The target was the bacterial molybdopterin converting factor subunit 1, a small protein that takes part in making the molybdenum cofactor. The binder was an antibody Fv, a VH paired with a VL. Every structure and every outcome reported here was computed by a model that judges the predicted interface; nothing was measured, and whether any of these designs really binds is unknown.

Target sequence: MIRIIFFAQLRESLGVGEIQWPLNQIETLESVISELQSQSEIWRRALSNQNLLMSINKEFAKPDSKVKPGDEVAFFPPVTGG

Starting design: VH: EVQLQQSGPELVQPGASVKISCKTSGYDFTRLRMHWVKQSHGKSLEWIGGIRVRTDETSYKQSFKDKATLTVDKSSSTAYMELNSLTSEDSAVYYCATIGLAYWGQGTLVTVSA VL: DILLTQSPAILSVSPGERVSFSCRASQSVGVYLHWFQQRINGSPRLLIEYVKLPLSGIPSRFSGSGSGTDFTLTINSVESEDIADYYCQQSYDTPSTFGSGTKLEIK

Residues were numbered sequentially along each chain. The site combined helical residues of the target, among them S34, E35, S38, E41, I42, W43 and R44, with a nearby strand containing I19, Q20 and W21. It was therefore mixed in character: acidic at E35 and E41, polar at S38 and S40, greasy and aromatic at I42 and W43, with a basic residue at R44. In the starting model, VH faced the acidic stretch with several arginines, while VL covered S40, I42 and W43. Each design below was built on the incumbent, meaning the best design so far, and was compared with it.

The first design carried three VH mutations: L32N in CDR-H1, R54Y in CDR-H2 and Y103R in CDR-H3. In the incumbent, L32 packed on the target's Q37 and S38, R54 hydrogen-bonded to S31, and Y103 both packed on and hydrogen-bonded to E41. The combination was predicted to bind far worse, and the incumbent stayed. The model gave no reliable placement for the new side chains. One plausible factor is that polar N32 could not replace the greasy packing of L32, but the three mutations were not separated.

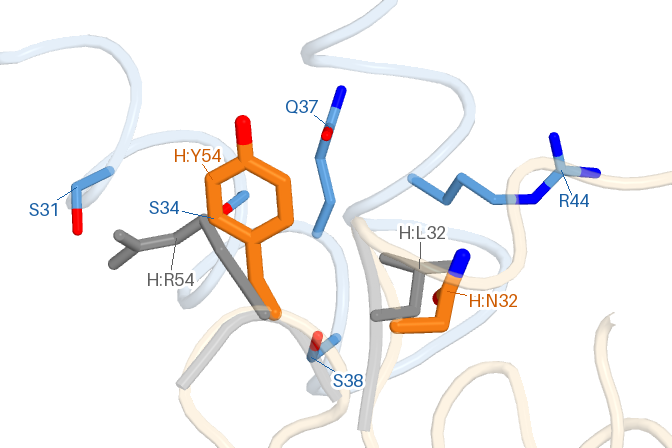
Close-up of VH L32N and R54Y laid onto the earlier design's pose, with the old side chains gray, the new ones orange, and target residues S31, S34, Q37, S38 and R44 blue. Each close-up shows one of several predicted models, with close polar atoms joined by dashes; only those that persist from model to model count as bonds in the text.

Next came VH L32W, R52I and Y103F. Besides the contacts of L32 and Y103 already described, this design altered R52 in CDR-H2, which formed salt bridges with the target's E27 and E35 and a hydrogen bond to S31. It, too, was predicted to bind far worse and was dropped. The new contacts could not be resolved. Isoleucine carries no charge, so the loss of both salt bridges probably contributed.

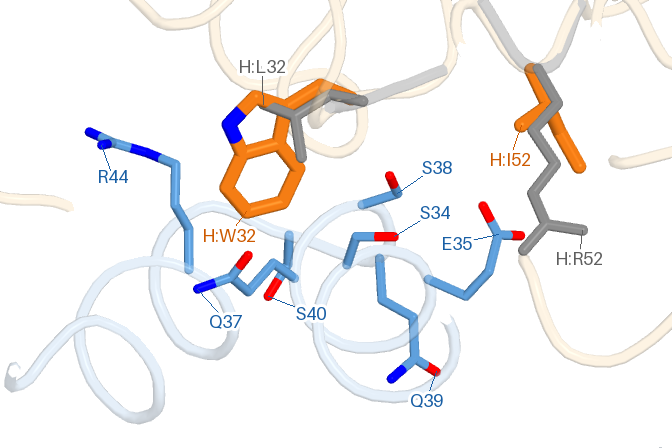
Close-up of VH L32W and R52I laid onto the earlier design's pose, with target residues S34, E35, Q37, S38, Q39, S40 and R44.

A third design paired VH L32F with R33A, both in CDR-H1. R33 made a salt bridge with the target's E35, packed on S38 and hydrogen-bonded to S38 through its own backbone. The prediction was again far worse, so the incumbent was kept. The pose was uncertain, but alanine can neither pair with E35 nor reach as far as arginine, which likely hurt.

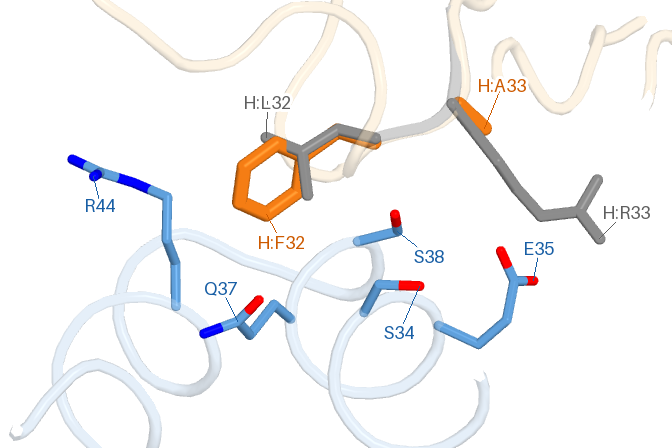
Close-up of VH L32F and R33A laid onto the earlier design's pose, with target residues S34, E35, Q37, S38 and R44.

VH R31S, R54N and Y103N were then introduced together. R31, in CDR-H1, had a salt bridge with the target's E30, packing on S34 and a hydrogen bond to Q37; R54 and Y103 held their contacts with S31 and E41. This design was predicted to bind far worse and was not carried forward. No trustworthy new contacts emerged. Removing two positive charges from a surface facing acidic residues is a likely part of the reason.

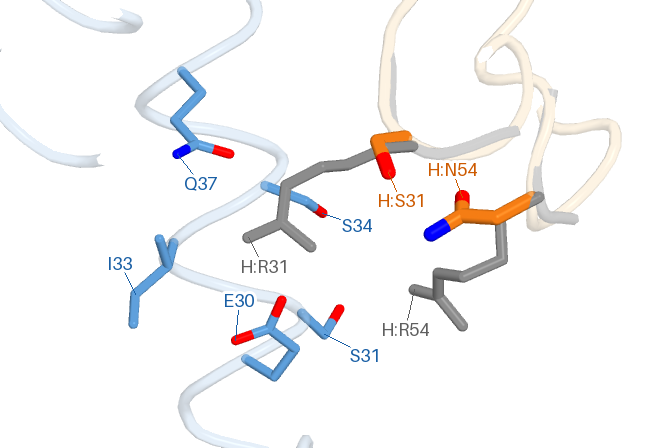
Close-up of VH R31S and R54N laid onto the earlier design's pose, with target residues E30, S31, I33, S34 and Q37.

The following design joined VH R33N to VL S91N in CDR-L3. R33 held E35 and S38 as before, whereas S91 had no steady contact with the target. Predicted binding was worse, though not drastically so, and the incumbent remained. Neither asparagine was placed with confidence. Neutral, shorter N33 would be expected to lose the charge pairing with E35.

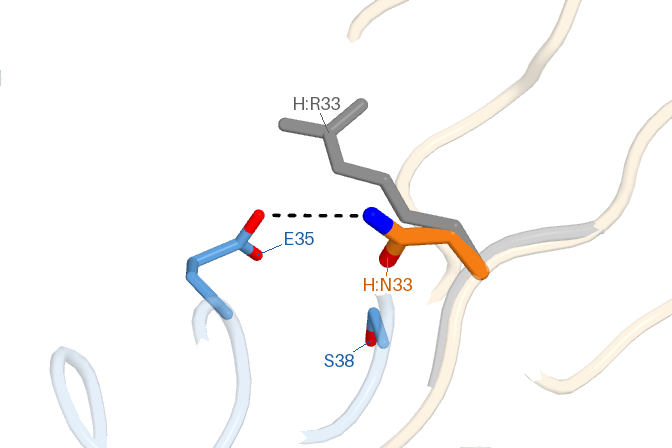
Close-up of VH R33N with target residues E35 and S38.

Three neighboring CDR-H3 positions changed next: VH I99Y, G100L and Y103R. I99 packed on the target's S40, E41 and R44, G100 shared a backbone-to-backbone hydrogen bond with S38, and Y103 engaged E41. The design was predicted to bind far worse and was set aside. Its new contacts were unclear. Leucine adds bulk where glycine had let the two backbones come close, so crowding at position 100 is a reasonable suspicion.

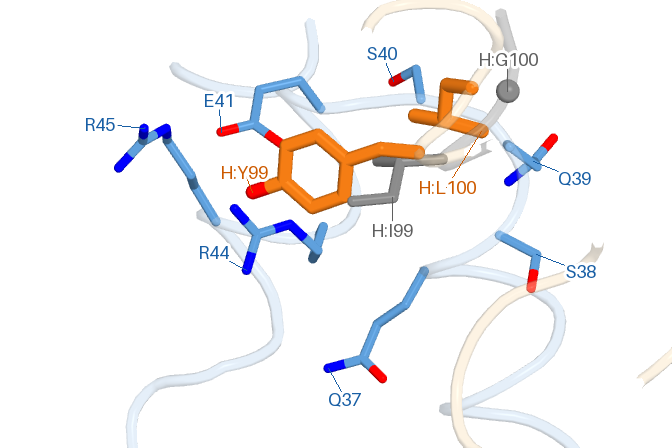
Close-up of VH G100L and I99Y laid onto the earlier design's pose, with target residues Q37, S38, Q39, S40, E41, R44 and R45.

Another design tested bulk at the same glycine, combining VH G100F with VL Y50F in CDR-L2. Y50 packed on the target's S40 and W43 and hydrogen-bonded to W43. Once more the prediction was far worse, and the incumbent held its place. The model did not settle either phenylalanine. Crowding by F100 again offers a possible explanation, although Y50F also removed a hydroxyl that could hydrogen-bond.

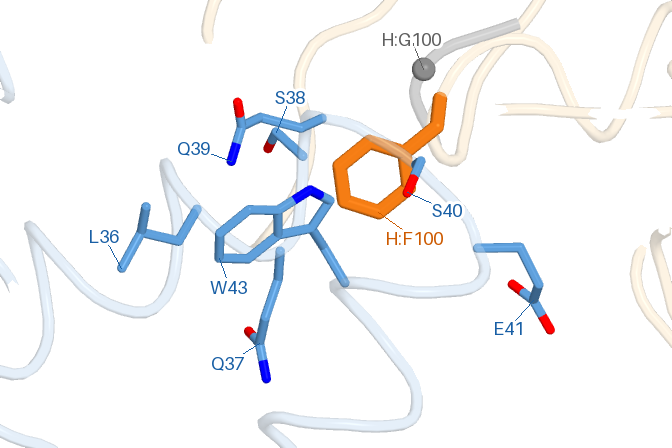
Close-up of VH G100F laid onto the earlier design's pose, with target residues L36, Q37, S38, Q39, S40, E41 and W43.

VH I99V was then combined with VL E49Q. I99 had its packing on S40, E41 and R44; E49, a framework residue, packed on the target's S40 and I42 and hydrogen-bonded to the backbone of E41 and I42. Predicted binding was far worse, and neither mutation was retained. The new contacts were not dependable. Valine is smaller than isoleucine and may have filled the CDR-H3 contact less well, but E49Q could equally have been responsible.

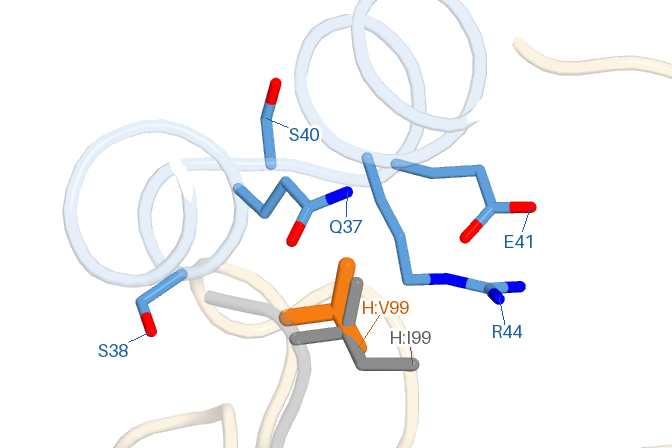
Close-up of VH I99V with target residues Q37, S38, S40, E41 and R44.

E49Q returned in VL, this time with VH L32M. The old residues were those already described: E49 against S40, E41 and I42, and L32 against Q37 and S38. This design was predicted to bind worse, and the incumbent survived. With no firm pose for M32 or Q49, the contacts do not explain the result. Glutamine stays polar but loses the charge of glutamate, which may matter here.

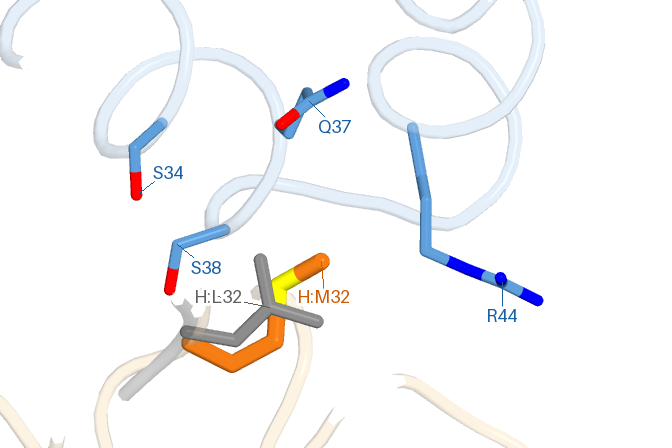
Close-up of VH L32M with target residues S34, Q37, S38 and R44.

The next pair lay entirely in VL: Y50M and S91N. Y50 touched the target's S40 and W43, including a hydrogen bond to W43, and S91 touched nothing steadily. This design was predicted to bind better and became the incumbent. M50 kept packing on W43 without the hydrogen bond, N91 used its side chain to hydrogen-bond to the backbone of Q39, and V31 gained packing on V16. The polar reach of N91 probably helped, though the two mutations were not tested apart.

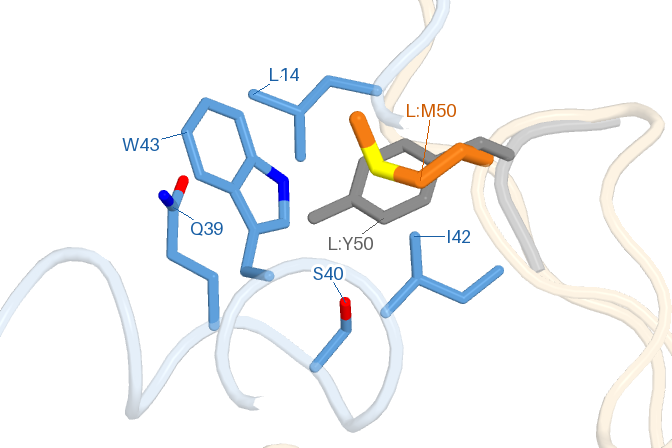
Close-up of VL Y50M with target residues L14, Q39, S40, I42 and W43.

On this new background, VH A102R in CDR-H3 was joined by VL S56A in CDR-L2. Both old residues sat at the margin, A102 grazing the target's E41 and S56 grazing R45. The design was nevertheless predicted to bind far worse and was abandoned. An arginine near E41 might look attractive on charge alone, yet the model found no reliable position for it. The contacts leave the size of the loss unexplained.

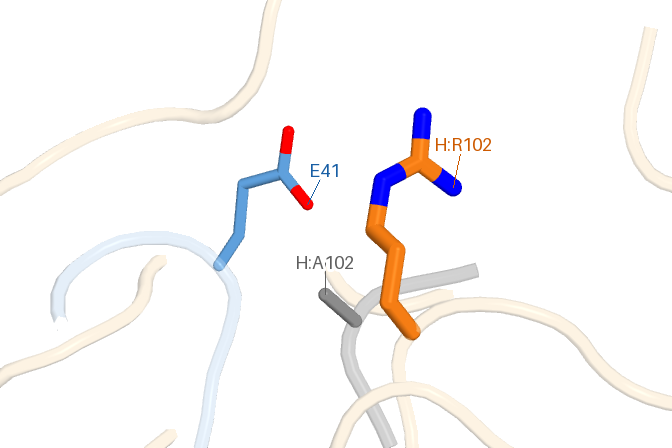
Close-up of VH A102R with target residue E41.

Two CDR-L1 mutations followed, VL G30E and Y32F. G30 had no steady contact, and Y32 made only slight ones with the target's I19, Q39 and W43. Predicted binding was far better, and both mutations were carried forward. F32 now packed on W43, E30 came just within reach of I19, and L53 added packing on G15. Losing a polar hydroxyl beside an aromatic residue probably suited position 32, but the contact changes were modest for so large a gain.

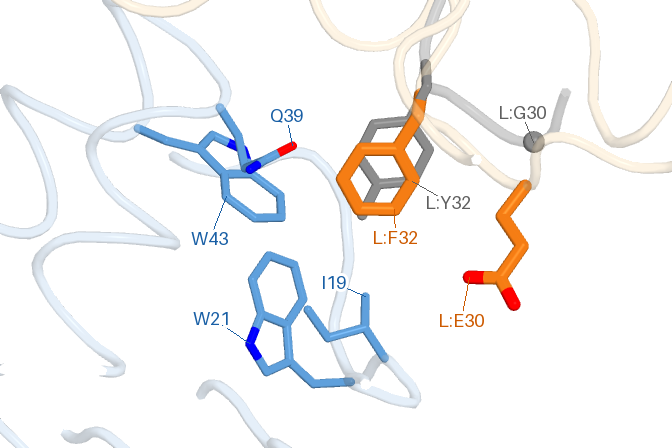
Close-up of VL Y32F and G30E with target residues I19, W21, Q39 and W43.

The next design combined VH R31D and R33N with VL M50Y, which restored the original tyrosine. R31 and R33 still paired with the target's E30 and E35, while M50 packed on Q39 and W43. The result was predicted to bind far worse, leaving the incumbent unchanged. D31 and N33 made only faint contacts, L32 lost its packing on Q37 and S38, and Y50 packed on S40 and W43. Placing a negative charge near acidic E30 and removing a positive one opposite E35 likely cost the most.

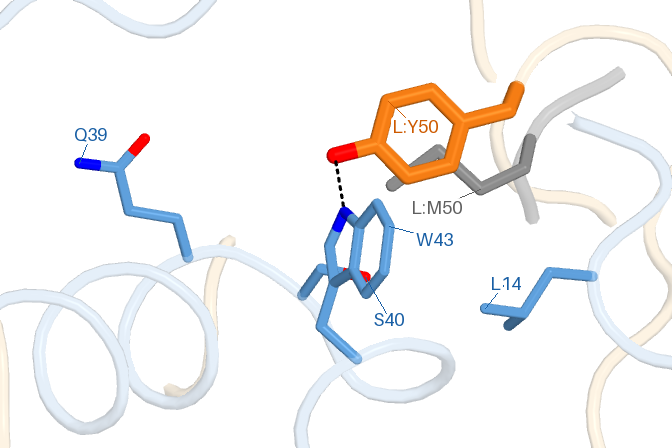
Close-up of VL M50Y with target residues L14, Q39, S40 and W43.

All three central CDR-H1 positions were then changed at once: VH R31K, L32N and R33K. They replaced the E30 and E35 salt bridges, the Q37 and S38 packing, and the backbone hydrogen bond from R33 to S38. This design was predicted to bind better and became the incumbent. K33 kept the salt bridge with E35 and the packing on S38, K31 had no steady contact, and N32 only brushed R44. In VL, the E30 side chain gained a hydrogen bond to the backbone of the target's Q20. Retaining positive charge at position 33 fits the result, but VH lost contacts overall, so the gain is not fully explained.

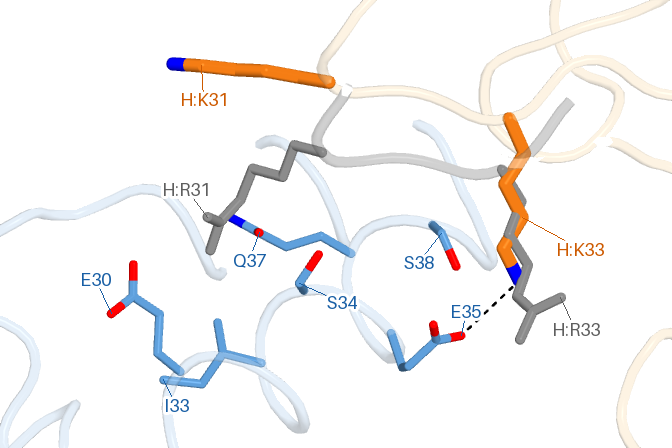
Close-up of VH R33K and R31K with target residues E30, I33, S34, E35, Q37 and S38.

VH Y103Q and VL E30Y were tried together next. Y103 packed on and hydrogen-bonded to the target's E41, and VL E30 packed on I19 while hydrogen-bonding to the backbone of Q20. Predicted binding fell far below that of the incumbent, which was kept. The replacements had no dependable pose. Glutamine lacks the aromatic ring that had packed on E41, a likely loss, though E30Y may have contributed as well.

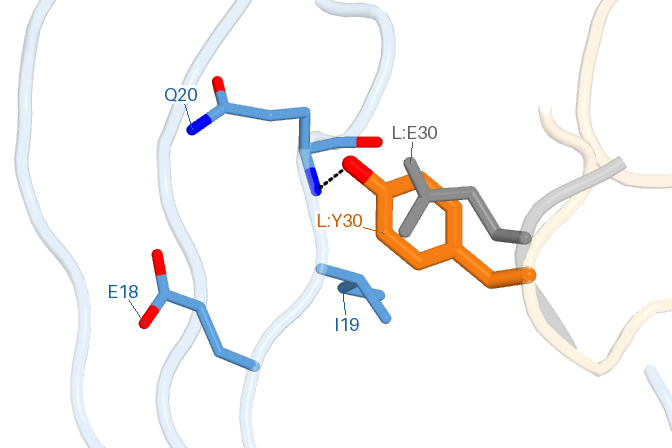
Close-up of VL E30Y with target residues E18, I19 and Q20.

A further design carried VH K33Y and VL E30D. K33 had its salt bridge with the target's E35 and packing on S38, and VL E30 had its contacts with I19 and Q20. The design was predicted to bind worse and was not adopted. Y33 still hydrogen-bonded to E35 and packed on E35 and S38, but D30 lost steady contact, and F32 gave up its packing on I19, W21 and Q39. Aspartate is one carbon shorter than glutamate, which probably left it out of reach.

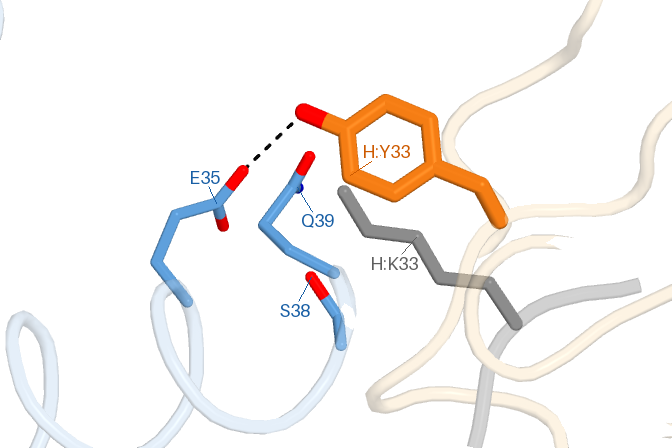
Close-up of VH K33Y with target residues E35, S38 and Q39.

VH G100R was then combined with VL L53Q and P54G. G100 held its backbone hydrogen bond with the target's S38, L53 packed on L14, G15 and I42, and P54 skimmed I42. This design was predicted to bind far worse, so the incumbent stood. R100 formed a salt bridge with E41 but lay close to the like-charged R44, while I99 lost its packing on E41 and R44 and Y103 lost its hydrogen bond to E41. Q53 kept only I42 from its former packing and added a hydrogen bond to S40. The bulk and charge of R100 probably disturbed the rest of CDR-H3.

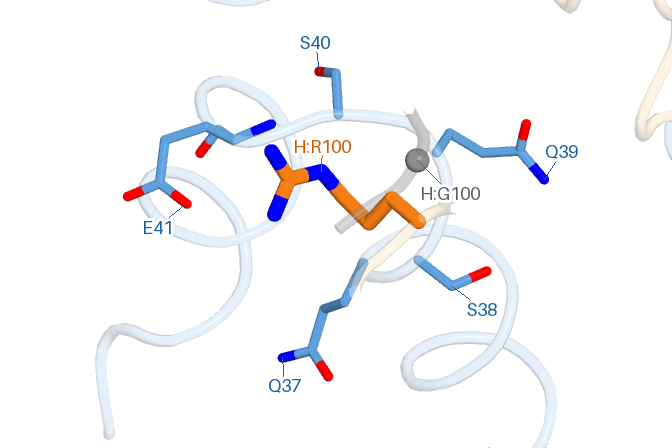
Close-up of VH G100R with target residues Q37, S38, Q39, S40 and E41.

The best design overall was the one carrying VH R31K, L32N and R33K with VL G30E, Y32F, Y50M and S91N. It was predicted to bind far better than the starting design, with a confidently modelled interface.

Final design: VH: EVQLQQSGPELVQPGASVKISCKTSGYDFTKNKMHWVKQSHGKSLEWIGGIRVRTDETSYKQSFKDKATLTVDKSSSTAYMELNSLTSEDSAVYYCATIGLAYWGQGTLVTVSA VL: DILLTQSPAILSVSPGERVSFSCRASQSVEVFLHWFQQRINGSPRLLIEMVKLPLSGIPSRFSGSGSGTDFTLTINSVESEDIADYYCQQNYDTPSTFGSGTKLEIK

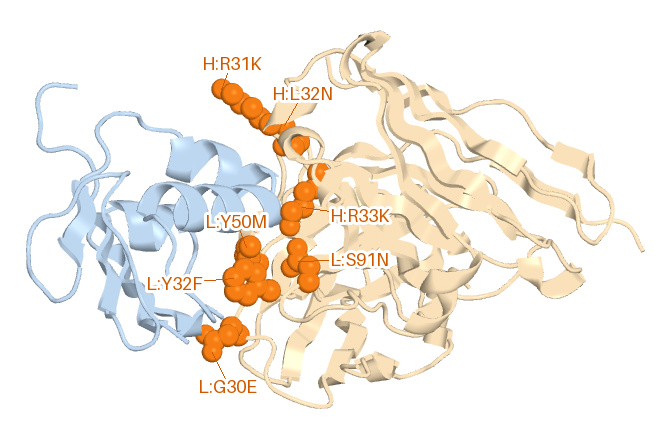
The whole final complex, with the target pale blue, the binder pale orange, and the side chains that differ from the start shown as orange spheres.

Taken together, the predictions favor a binder that meets the target's acidic helix with positive charge and its greasy surface with nonpolar side chains. At VH 33, a lysine or arginine opposite E35 was favored; alanine, asparagine and tyrosine all appeared in losing combinations. VH R52 also paired with E35, and its one replacement, isoleucine, fared badly in company. VH 31 accepted lysine even without steady contact, whereas serine and aspartate came with losses. VH 32 is less clear, since asparagine appeared in both a losing and a winning set.

In CDR-H3, the predictions favor leaving well alone. G100 lay against S38, and leucine, phenylalanine and arginine there all accompanied large losses. I99 packed on E41 and R44, and Y103 used its ring and a hydrogen bond at E41; no replacement at either position appeared in a winning design, though none was tested alone.

In VL, phenylalanine at 32, methionine at 50 and leucine at 53 supplied nonpolar contact around I19, W21, I42 and W43. Glutamate at 30 was long enough to reach the backbone of Q20, and asparagine at 91 could hydrogen-bond to Q39. E49 was best kept, as both designs with glutamine there lost. The main things to avoid are negative charge facing E30 and E35, bulk at VH G100, and shortened or neutral side chains where a charged one already reaches its partner. Because most mutations were tested in groups, these remain modelled preferences rather than proven rules.